# Substitutions in a minibinder against Varibaculum shikimate kinase

The target was shikimate kinase from Varibaculum.

Target sequence: MNRIVFLIGLPGSGKSTIGAALADNLGWNLVATDREVASKLQVAADTALLAVGEERYREVEREVLRDLLHNLPRENTIVDCGSGALDNPQTLRELQDLPGAEVLELVIDLSTMADRAGLNRPRSLGLGMPRAWLRQMGQQRRQRWQILHPLTVEVSDLSKAQALQKVAEALNLGSESTG

Starting binder: MDEYKKELMEKLLKMLDEYFESEDEDDEDKVDLTESDRKLAREIVKMLFSGKYGYFELLEMVEENEDLSEDVKEFMKILIYVFMFFYSDSDDYN

Predicted complex (target, then binder):
């Protein structure tokens, strides 16, 4: 039976790096939803949202996720799920209702996320409120994910290699390549 | 705008109002916000949640606005950058 593993995580969790490395080590298929969205928009992935604006990006993202969830790959697959892709409540519900899907969250401390956003240096008005807001957004997003009952791996203080090993263990995958 | 985004927007507007009203007795550089600062900051937040404006468009609007104080311009640009970071799916393992 094929396994479809959805990786989720807040911005700054290293999800794309870990997902790509895991798929490569296992010889599994990788679907990065942000790359699928950028491909449909015919723009570069790392700047796609900025290039076309949030409304257009989210419209295409919803289509990508809908297509994926209704036409699952027929091979073992890591889905690197865009951090905001499940903000759409219909997409979230469709993943919740998907039989046999495995969902794993890479968990970082909200303070670590804020640091990685560059909010650790004082400014003239201070960064207390923007930092608190970012943490609030992260907390709210993670709260919504709880309906998926994801497996969790804490990665805040881990190297790439350590995080990869813990993810493999959580999914009952060996640390060795089977490729 | 869906009800979740509306609720989140109202929470941010409340945090913004409280932040601008907060009194830190040690902050001797605290500047009273003008009526224009308060009004425009709230409008920019609403524009952020609308999803109808590009982030670079909003940054330009803030920078070129003659009715915003420079400290509030810098603050609002930082807030826009927080939205860019959170919604652009950044990955920091690189």

All structures and outcomes here were predicted by computer, and none was measured.

## Trial 1: D29E

With D29E in a binder loop, predicted binding was unchanged. Neither aspartate nor the longer glutamate made steady contact with the target, so the extra reach apparently had nothing to engage. The starting design remained the parent.

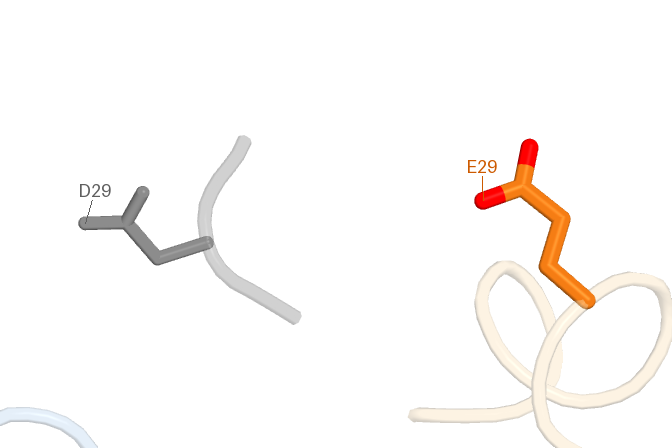
Binder D29E, with no target residue near enough to draw; close-ups show the old side chain in gray, the new in orange and target residues in blue. Here and below, any dashes link polar atoms that lie close in one sampled model; a bond that most other predictions lack is treated as absent in the text.

## Trial 2: V82T

V82T, in the binder's fourth helix, was disfavored by the calculation. Valine had rested against target L119 and L134, whereas threonine kept only L134. The two are similar in shape, but threonine trades a methyl for a hydroxyl, probably a poor match for these leucines.

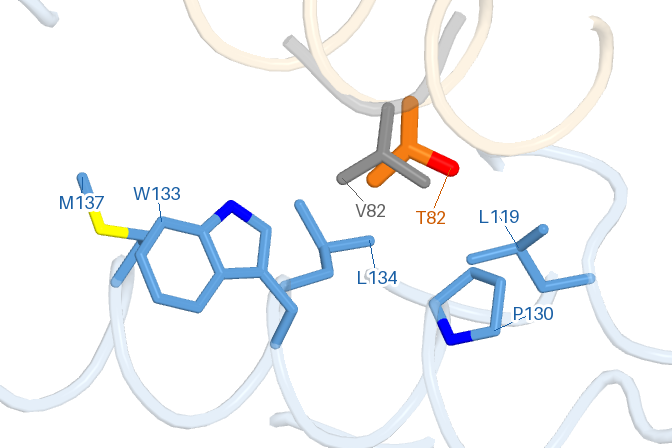
Binder V82T with target L119, P130, W133, L134 and M137.

## Trial 3: Y4E

Y4E, in the binder's first helix, was expected to give a stronger binder. Tyrosine had lain against target R144 and hydrogen-bonded to it. Glutamate formed a salt bridge with that arginine and a backbone hydrogen bond with target Q140.

Further along the helix, binder L8 gained contact with target M137 and Q140, and binder L12 made a backbone hydrogen bond with target W133. Pairing opposite charges may have helped seat the helix. This design became the parent.

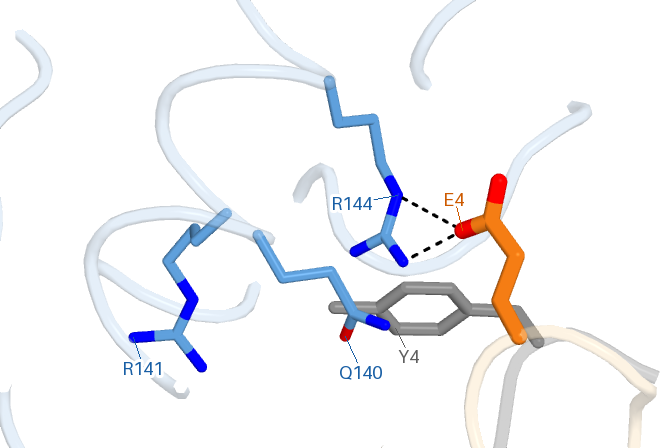
Binder Y4E with target Q140, R141 and R144.

## Trial 4: F86Q

Predicted binding was sharply reduced by F86Q, in the binder's fourth helix. Phenylalanine had occupied a largely nonpolar pocket formed by target L10, P11, L134, M137, G138 and R141. The glutamine variant could not be placed reliably on the target, so its contacts were unknown, but a flexible polar amide would be a poor replacement for a ring in such surroundings.

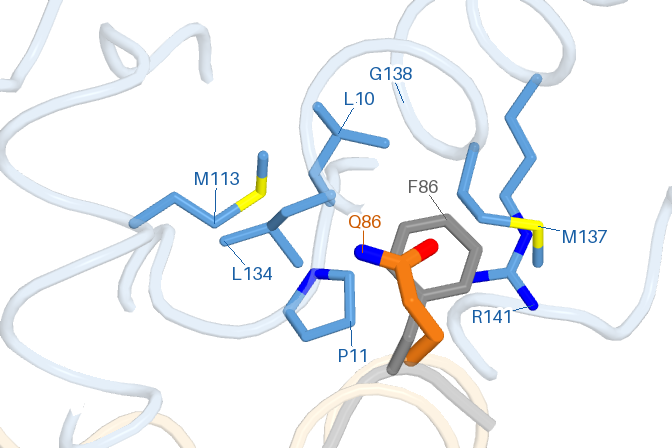
Binder F86Q with target L10, P11, M113, L134, M137, G138 and R141.

## Trial 5: F86H

The calculation strongly disfavored F86H, which also yielded no trustworthy arrangement of the complex. Histidine retained an aromatic ring, but a smaller one with polar nitrogens. Taken with glutamine, this suggested that the pocket called for phenylalanine's bulk and hydrophobicity, and that aromaticity alone was insufficient.

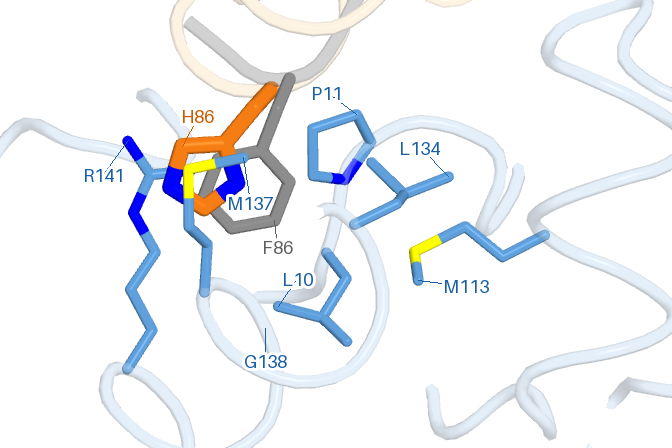
Binder F86H with target L10, P11, M113, L134, M137, G138 and R141.

## Trial 6: L12I

L12I, in the binder's first helix, was predicted to be very harmful. Leucine had touched target W133, Q136 and M137 and made the backbone hydrogen bond with W133. Isoleucine kept only the packing against W133, and binder L8 and M15 lost contacts too.

These isomers differ in where they branch. Isoleucine's branch sits beside the backbone, which may have disturbed how the helix lay against the target.

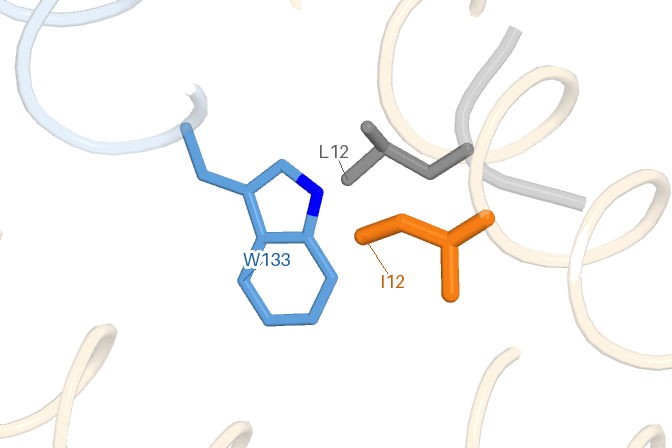
Binder L12I beside target W133, with the old binder laid onto the new pose.

## Trial 7: Y19M

The variant carrying Y19M, further along the binder's first helix, was predicted to bind much more weakly. Tyrosine had packed against target M129, which methionine only grazed. Binder L12 and M15 picked up contact with M129, while L12 lost target M137 and its hydrogen bond with W133. The broad ring may have been holding the helix in register.

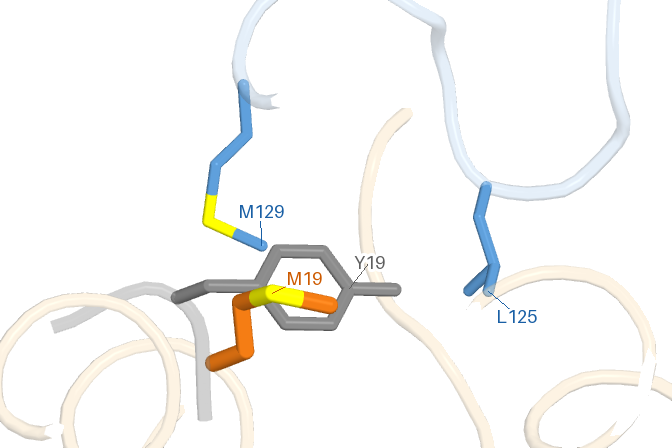
Binder Y19M with target L125 and M129, with the old binder laid onto the new pose.

## Trial 8: F85H

F85H, in the binder's fourth helix, was expected to make a far weaker binder. Phenylalanine had spanned target P11, M113, R116, A117 and L134, but histidine reached only P11 and A117. As at neighboring position 86, the smaller, more polar ring seemed unable to satisfy a mostly hydrophobic site.

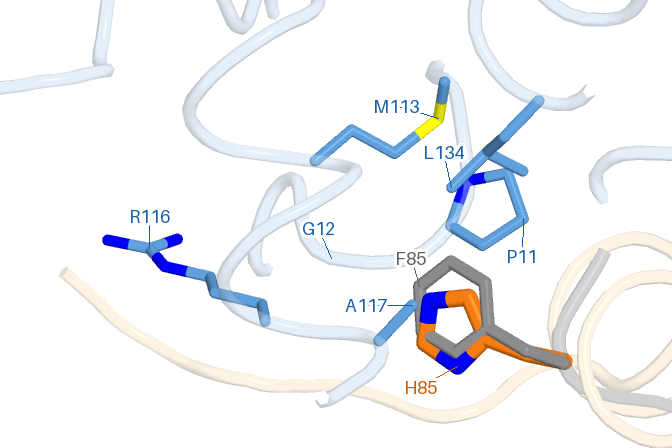
Binder F85H with target P11, G12, M113, R116, A117 and L134.

## Trial 9: E4K

Reversing the charge at binder position 4 with E4K reduced predicted binding. Lysine preserved the backbone hydrogen bond with target Q140 but lost the salt bridge with R144, leaving a positive side chain near a positive partner. This supported the inference that glutamate's advantage came from its charge, and E4 was retained.

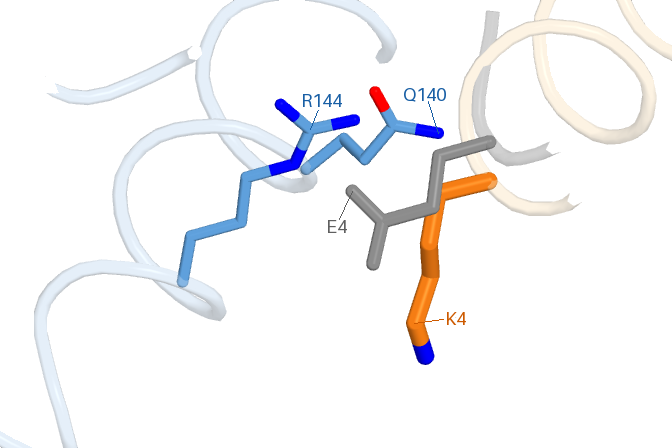
Binder E4K with target Q140 and R144.

## Trial 10: Y19Q

Y19Q was strongly disfavored by the calculation. Glutamine merely brushed target G126 and M129, and binder L12 shifted its contacts much as it had with Y19M. A new salt bridge between binder E74 and target R123 did not compensate. Since both nonpolar and polar flexible replacements fared badly, the missing feature was probably tyrosine's large, flat ring.

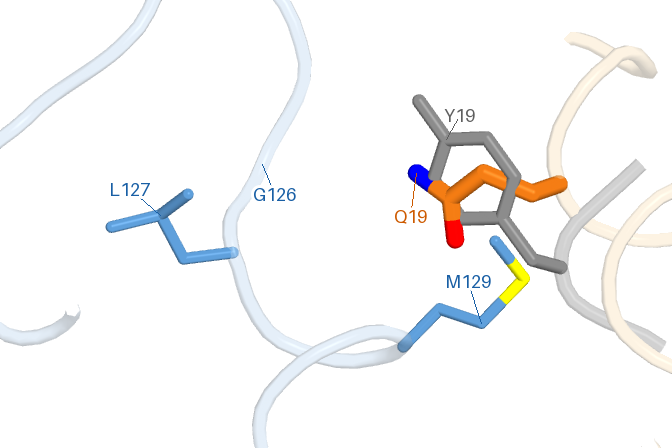
Binder Y19Q with target G126, L127 and M129.

## Trial 11: Y55N

In the binder's third helix, Y55N caused a large drop in predicted binding. Tyrosine had covered target L49 and L50, while asparagine touched only L50. The short amide likely offered too little nonpolar surface for this pair of leucines.

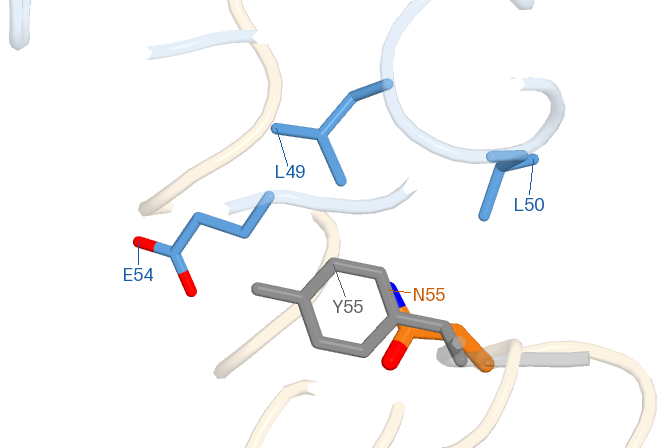
Binder Y55N with target L49, L50 and E54.

## Trial 12: F56W

F56W, at the next binder position, was predicted to be highly harmful. Both rings packed against target L50, so the local contacts did not explain the result. Elsewhere, binder L8 and L12 lost target M137, and L12 lost its hydrogen bond with W133. The larger tryptophan may have shifted the binder without gaining a partner of its own.

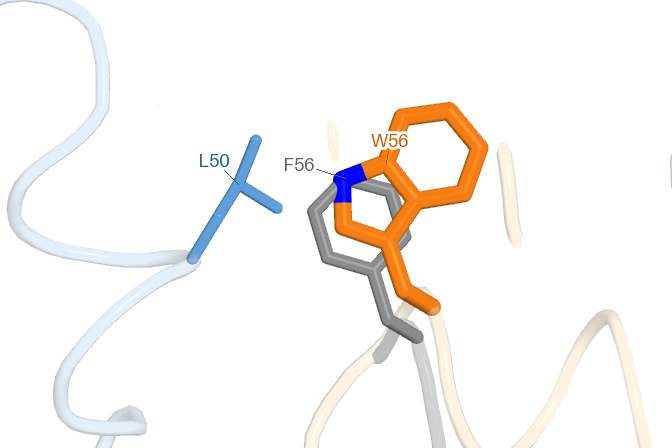
Binder F56W beside target L50.

## Trial 13: S88V

With S88V, at the end of the binder's fourth helix, predicted binding was improved. Serine had scarcely reached target L49, whereas valine packed against both L49 and L50. A compact hydrophobic side chain plausibly covered more of the patch already used by binder Y55 and F56.

Binder Y55 also gained a hydrogen bond with target E54, and binder F83 reached target M137. Binder D89 lost a salt bridge with target R58 but escaped the like charge of target E61. The design, now carrying Y4E and S88V, became the parent.

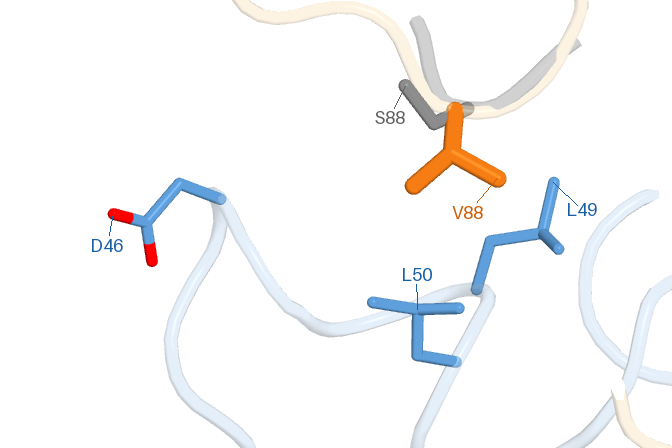
Binder S88V with target D46, L49 and L50.

## Trial 14: D92N

D92N, in the binder's C-terminal tail, was expected to yield a weaker binder. Aspartate had made only glancing contact with target G12 and R116, and asparagine only skimmed S16. Removing a negative charge near the arginine may have mattered, though such faint contacts gave no firm explanation. Far away, binder E4 lost its backbone hydrogen bond with target Q140.

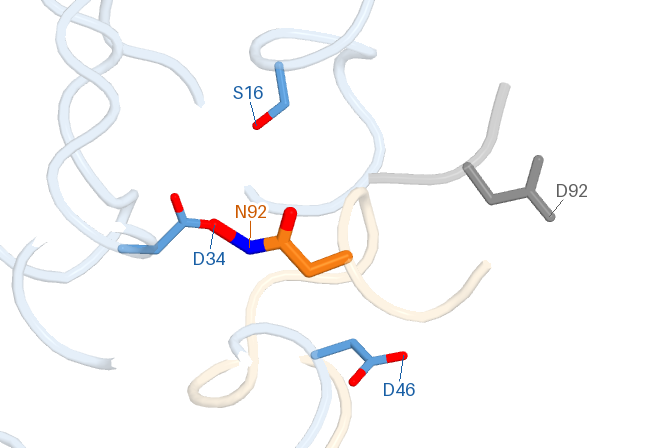
Binder D92N with target S16, D34 and D46, with the old binder laid onto the new pose.

## Trial 15: G51Y

G51Y, in the loop before the binder's third helix, was predicted to be harmless but no real help. Glycine had hardly touched target E54 and E55, and tyrosine packed against E54. A ring laid on a charged side chain probably gained little, and binder D89 also came near the like-charged target D34. The substitution was not kept.

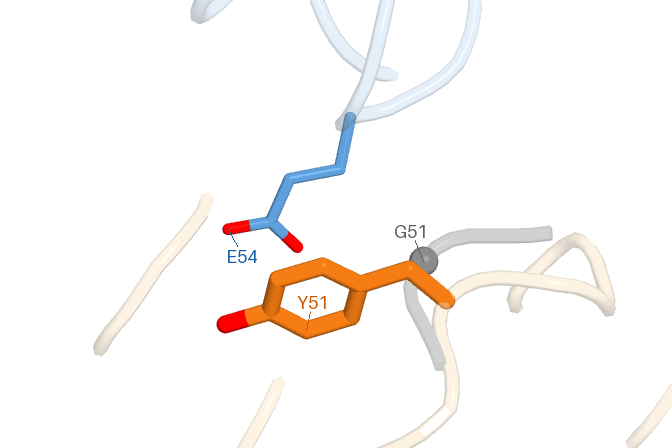
Binder G51Y beside target E54.

## Trial 16: D29E

Made this time on the parent containing Y4E and S88V, D29E reduced predicted binding. Binder D29 had lightly brushed target R123 and L125, while glutamate had no lasting contact. Binder E4 and L8 also lost contacts along the first helix. The slight local change did not clearly explain the outcome, but comparison with trial 1 suggested that a substitution's effect can depend on its parent.

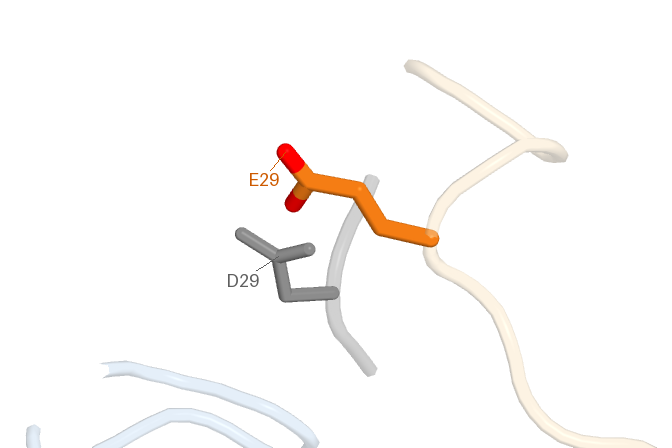
Binder D29E, with the old binder laid onto the new pose and no target residue near enough to draw.

## Trial 17: Y55Q

The Y55Q variant was predicted to bind far more weakly. In this parent, binder Y55 had packed against target L49 and L50 and hydrogen-bonded to E54. Glutamine, like asparagine earlier, kept only L50. Lengthening the amide did not restore contact with L49, again pointing to a need for the ring's broad surface.

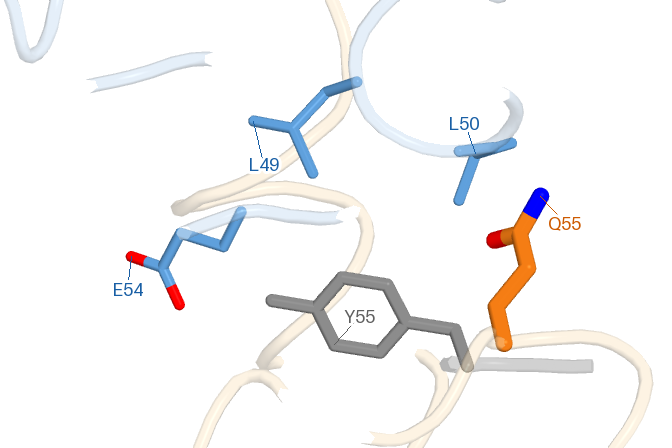
Binder Y55Q with target L49, L50 and E54.

## Trial 18: D91S

D91S, in the binder's tail, was disfavored by the calculation. Aspartate had hydrogen-bonded to the backbone of target G14 and K15 and packed against G14 and S16. Serine made only marginal contact with S16, although binder D92 took up a hydrogen bond with the K15 backbone. A carboxylate is well suited to accepting hydrogen bonds from backbone NH groups, a role the short, neutral serine apparently could not fill.

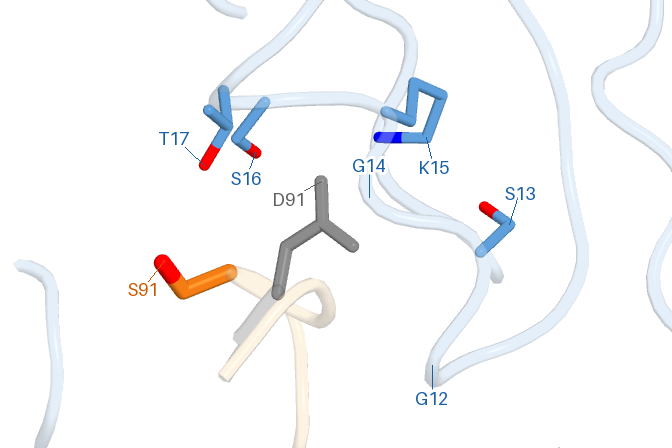
Binder D91S with target G12, S13, G14, K15, S16 and T17.

## The resulting design

The best design overall carried Y4E and S88V. It was expected to be a stronger binder than the starting design, and its interface was predicted with confidence.

Final binder: MDEEKKELMEKLLKMLDEYFESEDEDDEDKVDLTESDRKLAREIVKMLFSGKYGYFELLEMVEENEDLSEDVKEFMKILIYVFMFFYVDSDDYN

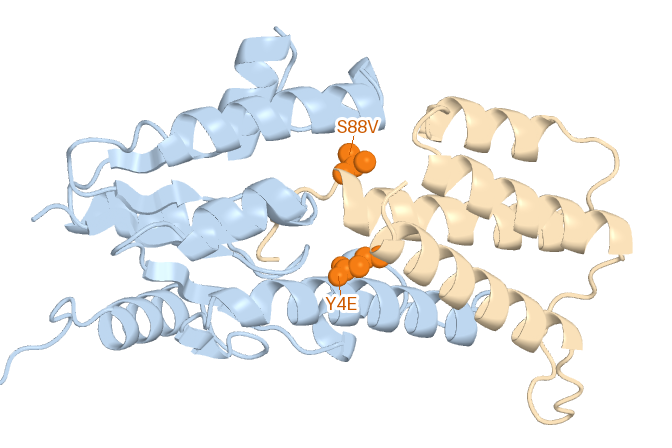
The whole final complex, with the target in pale blue, the binder in pale orange and the side chains that differ from the start as orange spheres.

## What this target wants from a binder

The predictions favored a hydrophobic center with well-fitted side chains. On the binder's fourth helix, this meant phenylalanine at 85 and 86, against the target surface around P11, L134 and their neighbors, and nonpolar valine at 82. On the first helix, it meant leucine at 12 against target W133 and M137, and tyrosine at 19 against target M129. The target's L49 and L50 were best served by binder Y55 and F56 together with a small hydrophobic residue, valine, at 88.

Around that center, the calculation preferred negative charges: glutamate at binder position 4 for target R144, aspartate at 91 for the backbone of target G14 and K15, and, for less clear reasons, aspartate at 92.

The predictions argued against replacing interface rings with smaller or more polar side chains, putting a positive charge near target R144, or neutralizing the tail aspartates at 91 and 92. Even the conservative-looking L12I and F56W were strongly disfavored, while the changes tried at the binder's peripheral loop positions 29 and 51 brought no predicted gain.